The target is a ribbon-helix-helix protein CopG domain-containing protein from Nitrososphaerota.

Target sequence: MSGEEDAKSRTITFRLNSTLINEIRKDAQFERTNINALVSKILSNHILWERYERKVGLLPMTKPFVKYAIEKMDAKEIIHFAEVIEQDTVTDIFNFMKTKYTTEDFIEILRTWLYVAWMQHVIIKGNDTYTFKIKHDLGEKWSLYVKTFVTKLFHDILEKRLNVKTTKNTITLIFPVE

Starting minibinder: SEEENAEVARGLRAIIRILRETADELEAAGDPGARPAIILIRQRARFLKGILAVRKRHPGLLDELRDVVERFFRNI

Folding the sequences together gives this model.
């Protein structure tokens, strides 16, 4: 079985309740995307996360909870918090793979986390860069947390500097295409 | 109260343990497709542990967590 063949798109056909199909079409229009993209996102989130989440039950990491917790910290605490979690995350990543990572590998890891968190994001591929824009609504302290975490993680995994710009509720990452 | 805070902290430690054990079980199963989820489960456990570590400096933090802890165990 070839990994290259597994990467290609294939078609399967489902017979589904018409009400379900109509609701999915409405959702795709609302998000300004097509049905294939929406269904792929839903199926990816199930495969990557939701089937495992059921094993642990409801996790206490809702957006309001995260916002409440991070808002109690000052900037120094947030930076330290992100750095500690990052060091343990790097250890896990290297333990699983044992191989060198690319920028594309890092982008895929990040996309997975954003799908799991249902955070709106857009990836724009240019000639020399990927631009990754995230909207979260969790405030500037969360932007500081994510900036610290992602900047350090990218450096530790790829030995490269990541250009990160933040606002109160957005994070913009600029990756070199390699 | 200190007794209520201790009980919430104990609940949080139990949740952290459950998350770590689930990640360990998924890792032992050996499915490469589970690797992103394993990382995320462990990251959540570390996030909760970090919050637990700063609880004494932030009054009211455990009050919010009490509700979350109670809902977690009520739903299993």
């Amino acid at each position: 079985m070839s990994g290259e063949e597994d990467a290609k798109s294939r078609t399967i056909t489902f017979r589904l309740n018409s009400t379900l199909i109509n609701e999915i079409r409405k959702d795709a229009q609302f998000e300004r995307t097509n049905i294939n993209a929406l269904v792929s996102k839903i199926l990816s989130n199930h495969i990557l996360w939701e089937r495992y989440e059921r094993k642990v039950g409801l996790l206490p990491m809702t957006k309001p909870f995260v916002k409440y917790a991070i808002e109690k910290m000052d900037a120094k605490e947030i930076i330290h918090f992100a750095e500690v979690i990052e060091q343990d995350t790097v250890t896990d990543i290297f333990n699983f793979m044992k191989t060198k990572y690319t920028t594309e590998d890092f982008i895929e890891i990040l996309r997975t986390w954003l799908y799991v968190a249902w955070m709106q994001h857009v990836i724009i591929k240019g000639n020399d860069t990927y631009t990754f824009k995230i909207k979260h609504d969790l405030g500037e302290k969360w932007s500081l947390y994510v900036k610290t975490f992602v900047t350090k993680l990218f450096h530790d995994i790829l030995e490269k500097r990541l250009n990160v710009k933040t606002t109160k509720n957005t994070i913009t990452l600029i990756f070199p295409v390699e | 109260s200190e007794e209520e805070n201790a009980e919430v902290a104990r609940g949080l430690r139990a949740i952290i343990r459950i998350l770590r054990e689930t990640a360990d079980e998924l890792e032992a199963a050996g499915d490469p497709g589970a690797r992103p989820a394993i990382i995320l489960i462990r990251q959540r456990a570390r996030f909760l542990k970090g919050i637990l570590a700063v609880r004494k400096r932030h009054p009211g933090l455990l009050d919010e967590l009490r509700d979350v802890v109670e809902r977690f165990f009520r739903n299993i």

All structures and binding effects described here are computed predictions, not measurements.

What does R35K/E64D do, swapping like charges in the binder's second and third helices?

Result: The pair is predicted to be tolerated, and the starting design remains the baseline. Lys35 keeps arginine's contact with target Phe96, adds a hydrogen bond to its backbone and reaches Met97. Asp64 still meets target Tyr68 and gains a salt bridge to Lys72. Packing lost around target Leu59 and Pro60 may offset these gains.

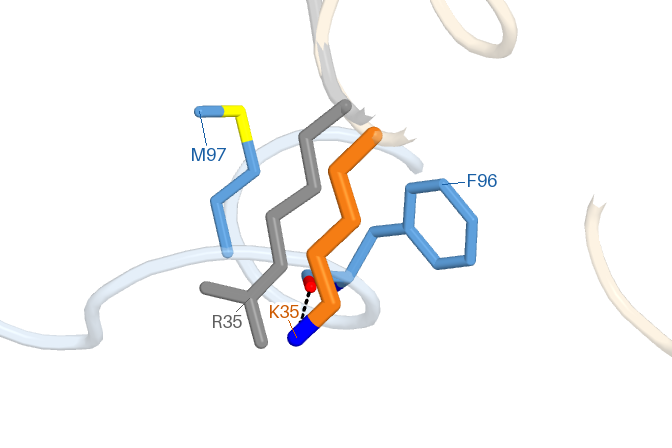
R35K beside target Phe96 and Met97, with the old side chain gray, the new one orange and target residues blue. These views use one predicted model apiece and draw its polar contacts as dashes; only those that persist from model to model count as bonds in the text.

How does the binder fare with P36I/I51L, both in its second helix?

Result: This variant is predicted to boost binding greatly and becomes the baseline. Pro36 has no lasting contact, whereas Ile36 lies against target Met97, Glu108, Ile109 and Thr112. Leu51 keeps isoleucine's partners, target Ala69 and Phe81, and adds Phe65. Burying more nonpolar surface is a plausible reason, though neither edit can be credited separately.

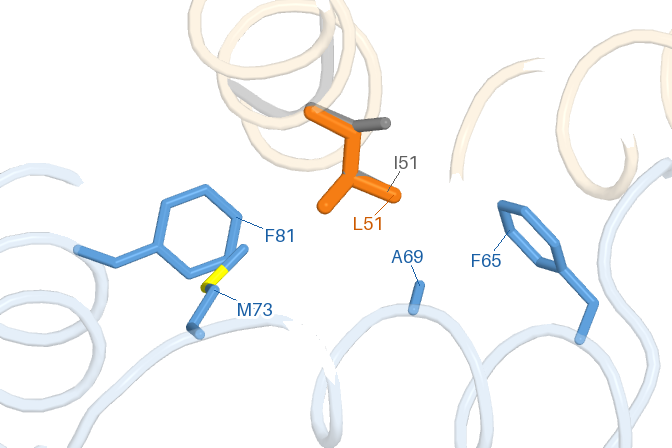
I51L with target Phe65, Ala69, Met73 and Phe81.

Does R42K, exchanging one positive side chain for another in the second helix, matter?

Result: Predicted binding is essentially unchanged, so Arg42 stays. Arginine only grazes target Asp92 and Phe96, while lysine rests against both. Elsewhere, binder Leu48 loses contact with target Met61.

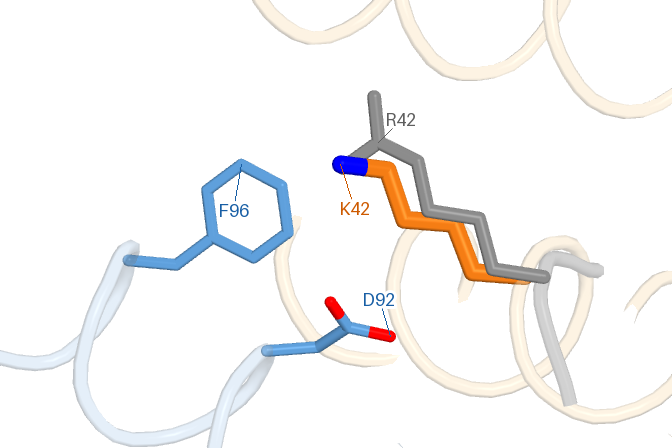
R42K beside target Asp92 and Phe96.

What about G50K/V68L, which enlarges residues in the second and third helices?

Result: The combination is computed to be neutral and is not kept. Lys50 leans on target Phe81, which glycine hardly reaches, and Leu68 meets target Phe65 as valine does. Other contacts shift both ways: the binder picks up target Leu58 and Met73, but its Phe47 lets go of target Trp142.

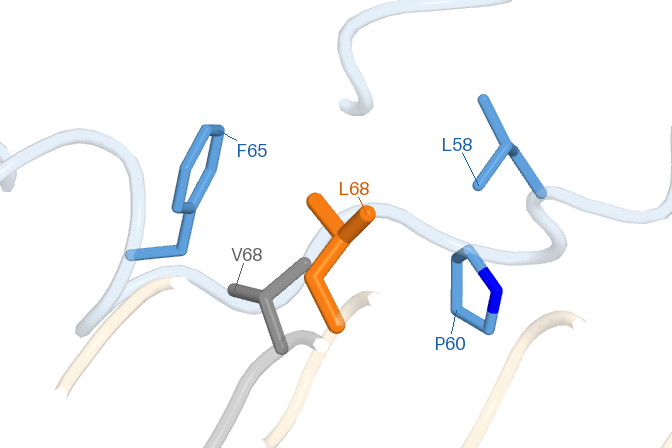
V68L with target Leu58, Pro60 and Phe65.

What follows from R35F/F47L, which adds one aromatic ring to the second helix and removes another?

Result: The variant is predicted to impair binding, and the baseline stands. Phe35 retains arginine's contacts with target Phe96 and Met97 and adds Tyr101 and Ile109. Leu47 holds target Met61 and Phe81 but gives up Ile85, Trp142 and Tyr145. Leucine probably underfills this aromatic pocket, although the paired edits leave the cause uncertain.

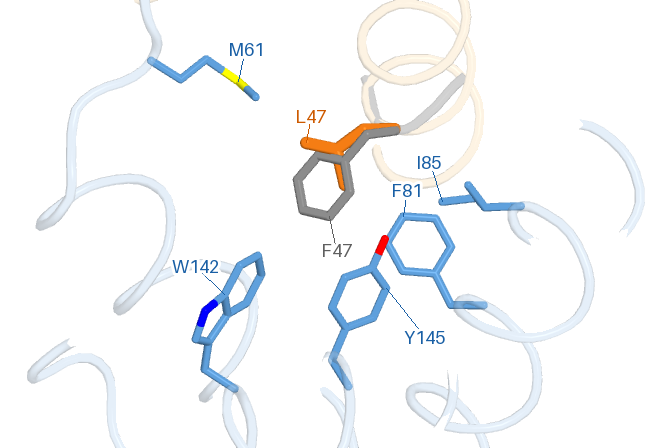
F47L among target Met61, Phe81, Ile85, Trp142 and Tyr145.

And what does R44S/F47L do, giving that leucine edit a different companion in the same helix?

Result: It is inferior by the score and is set aside. Ser44 loses arginine's packing against target Leu59 and Met61, and Leu47 merely brushes target Tyr145 in the pocket phenylalanine occupies. The shared F47L is a likely contributor to both declines, but shortening residue 44 may carry its own cost.

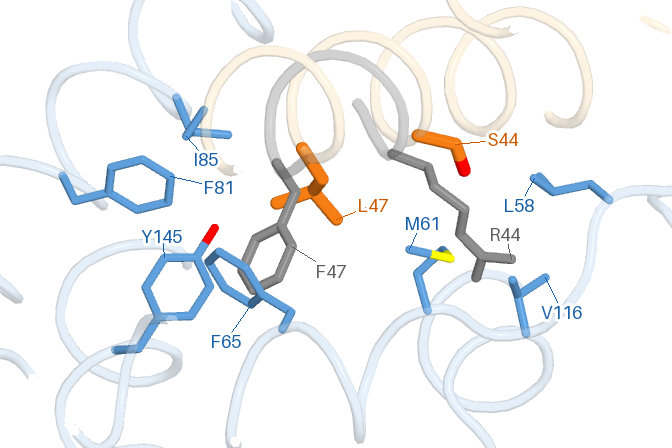
R44S/F47L with target residues including Met61, Phe81, Ile85, Val116 and Tyr145.

What is the effect of R55Y/I76R, in the second helix and at the binder's C-terminus?

Result: These edits are predicted to be advantageous, and both enter the baseline. Where Arg55 has no stable partner, Tyr55 packs against target Phe65 and Ala69 and hydrogen-bonds to the Phe65 backbone. Arg76 skims target Lys55 and Val56, replacing an isoleucine without lasting contacts. Tyrosine's ring and hydroxyl seem suited to a nonpolar patch with an accessible backbone, but its share is not isolated. The gain comes even as binder His58 loses hydrogen bonds to target Lys72 and Glu77.

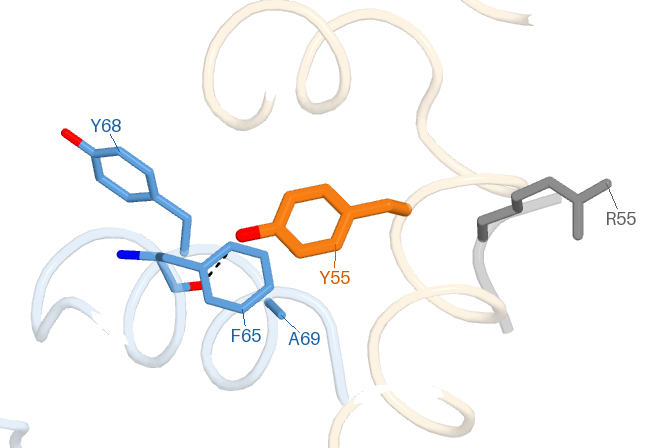
R55Y with target Phe65, Tyr68 and Ala69.

How does Q43L fare, making the middle of the second helix less polar?

Result: Leucine is predicted to be tolerated, with no advantage, so Gln43 remains. Glutamine touches target Ile85 and hydrogen-bonds to Trp113, whereas leucine packs against Trp113 and Phe149. The polar and nonpolar arrangements appear to be worth about the same.

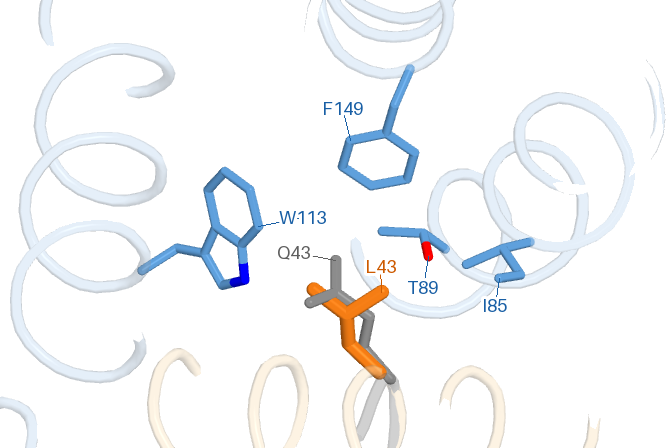
Q43L among target Ile85, Thr89, Trp113 and Phe149.

What happens when T22S removes a methyl group from the first helix?

Result: The variant is level with the baseline by the score and is not adopted. Thr22 sits against target Lys55 and Val56, while serine makes only glancing contact with Val56. This suggests that the threonine's packing contributes little.

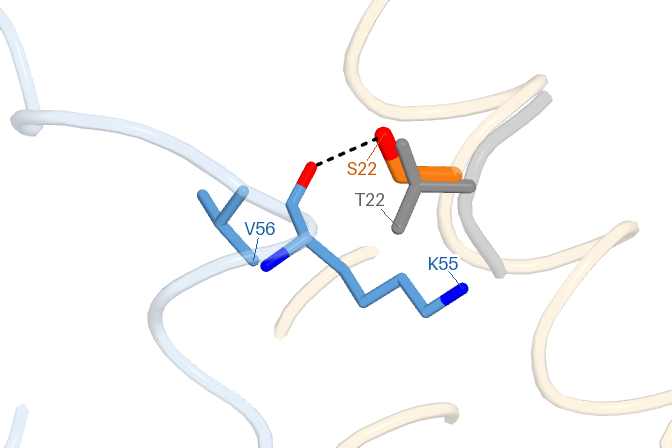
T22S beside target Lys55 and Val56.

What does F47Q do, putting an amide in place of a ring in the second helix?

Result: This edit is predicted to be severely damaging, and Phe47 stays. Phenylalanine nestles among target Met61, Val66, Phe81, Trp142 and Tyr145, but glutamine contacts only Phe65. Binder Leu51 also loses target Phe81. Here position 47 is tested alone, and together with the leucine variants it suggests that the pocket needs a large, nonpolar ring.

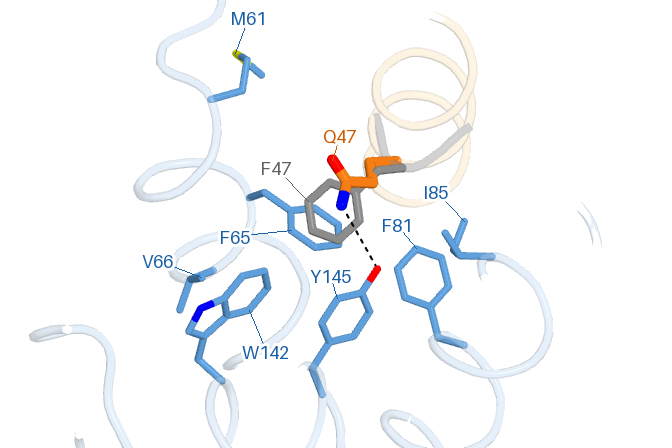
F47Q with target residues including Met61, Phe65, Phe81, Trp142 and Tyr145.

Does I39L, which moves a side-chain branch in the second helix, make a difference?

Result: It is computed to be unfavorable, so the baseline keeps Ile39. Isoleucine contacts target Asp92, Ile93 and Phe96. Leucine retains Ile93 but trades the others for Ile109, and binder Arg44 loses a hydrogen bond to the backbone of target Val116. Because the isomers are similarly hydrophobic, shape is the likely explanation.

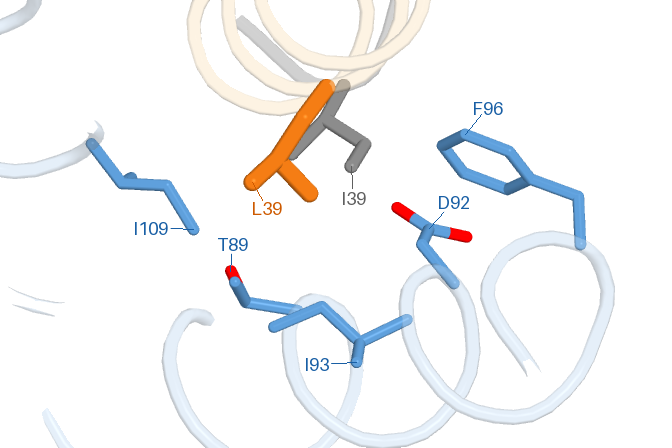
I39L among target Thr89, Asp92, Ile93, Phe96 and Ile109.

What comes of L65A, which shortens a side chain in the binder's third helix?

Result: Alanine is predicted to improve binding and is carried into the baseline. Both leucine and alanine touch target Phe65, and no other contacts change, so the contacts do not explain the gain.

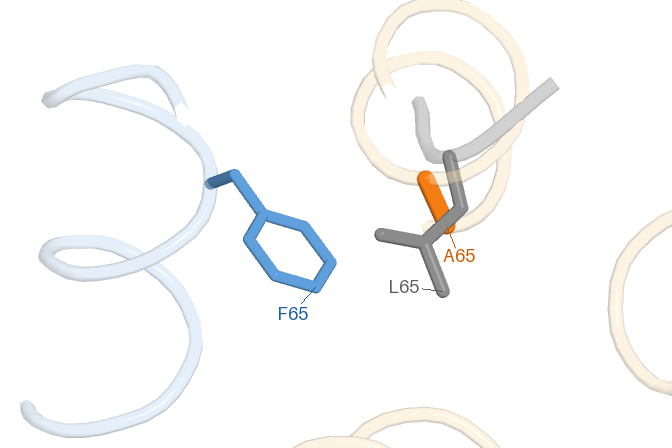
Binder edit L65A beside target Phe65.

How about H58N, in the loop between the second and third helices?

Result: The swap is computed to be neutral, and His58 is retained. Either side chain rests against target Lys72, suggesting that the ring is dispensable here. A new contact between binder Leu12 and target Phe65 brings no evident benefit.

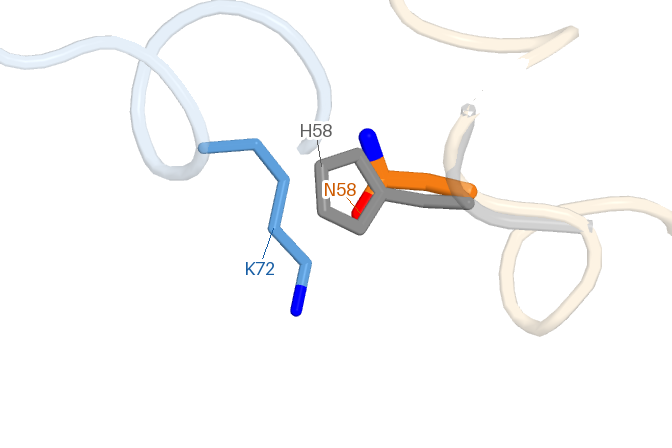
H58N beside target Lys72.

What does D31L/G33S do, where the first loop leads into the second helix?

Result: Predicted binding holds steady, and the baseline is unchanged. Leu31 forfeits aspartate's hydrogen bond to target Tyr52. Gly33 bonds to that tyrosine through its backbone, while Ser33 hydrogen-bonds to both target Arg51 and Tyr52. One edit may compensate for the other.

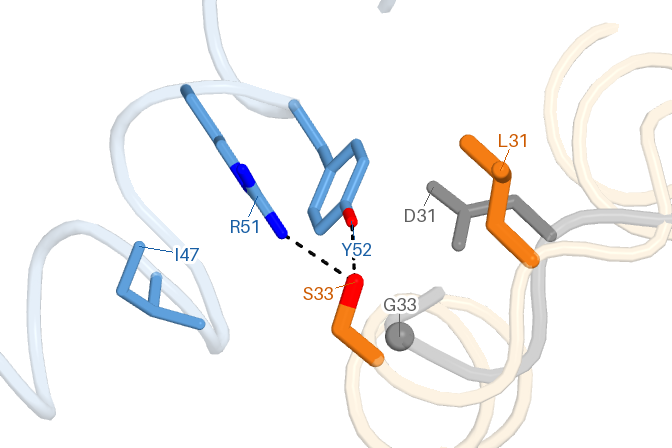
D31L/G33S with target Ile47, Arg51 and Tyr52.

What happens with L26W/I41F, placing aromatic rings in the first and second helices?

Result: The added bulk is predicted to be tolerated but is not carried forward. Each ring keeps its predecessor's partners: target Tyr52 and Lys55 for Trp26, and target Trp49 and Val56 for Phe41. Surrounding contacts are reshuffled, with binder Arg44 gaining target Trp49 as binder Ala37 loses it.

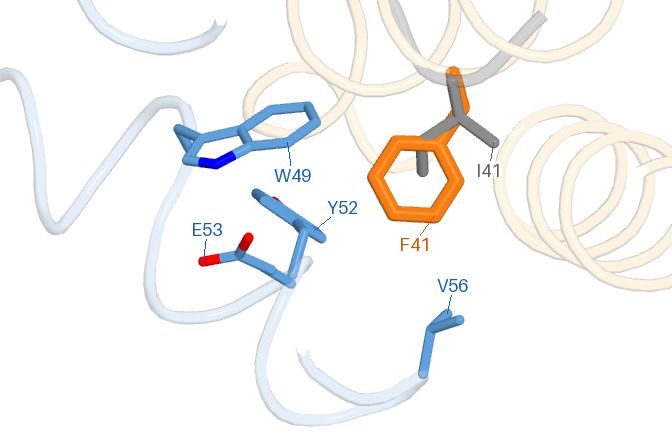
I41F among target Trp49, Tyr52, Glu53 and Val56.

What is the effect of E27A, removing a negative charge from the first helix?

Result: The variant is about equal by the score, and Glu27 stays. Alanine contacts target Phe96 just as glutamate does, so the carboxylate seems unnecessary for this contact.

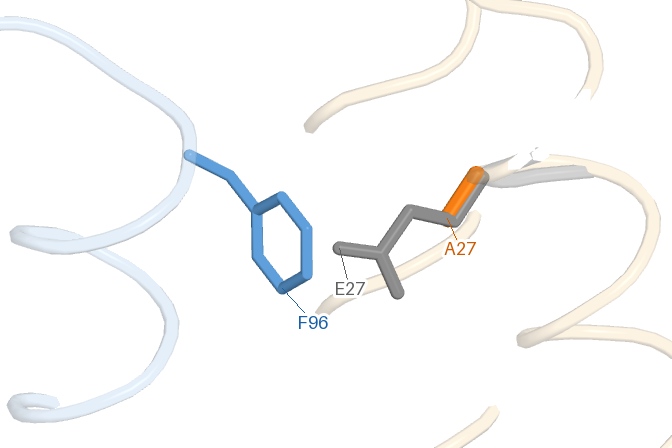
E27A beside target Phe96.

The best design overall carries P36I/I51L/R55Y/L65A/I76R. It is predicted to bind far better than the starting design, and its interface is modelled with confidence.

Final sequence: SEEENAEVARGLRAIIRILRETADELEAAGDPGARIAIILIRQRARFLKGLLAVYKRHPGLLDEARDVVERFFRNR

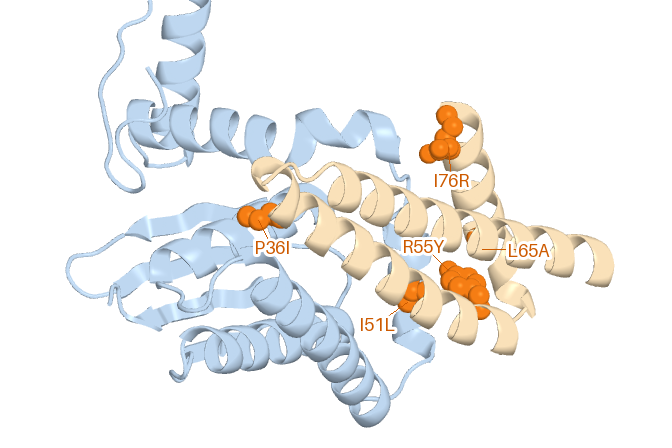
The final complex, with the target pale blue, the binder pale orange and side chains that differ from the start shown as orange spheres.

Against this target, the predictions favor a largely hydrophobic interface carried by the binder's second helix. The clearest preferences are an aromatic Phe47, in the pocket lined by target Met61, Phe81, Trp142 and Tyr145, and a beta-branched Ile39 against target Ile93 and Phe96. Nonpolar Ile36 and Leu51 are favored as a pair, reaching the patches around target Ile109 and Phe65 respectively. So are Tyr55, which combines packing with a hydrogen bond at target Phe65, and Arg76, which bonds to the backbone of target Val56 in the final model. At binder position 65, small alanine is preferred to leucine. Binder Arg46 forms salt bridges with target Asp88 and Asp92, and binder Arg57 with target Glu77, though no variant tests their worth.

The predictions argue against glutamine, and probably leucine, at binder position 47, and against leucine at 39. They leave more freedom at positions 22, 27, 42, 43 and 58, and give little reason to add bulk that only touches the same target residues.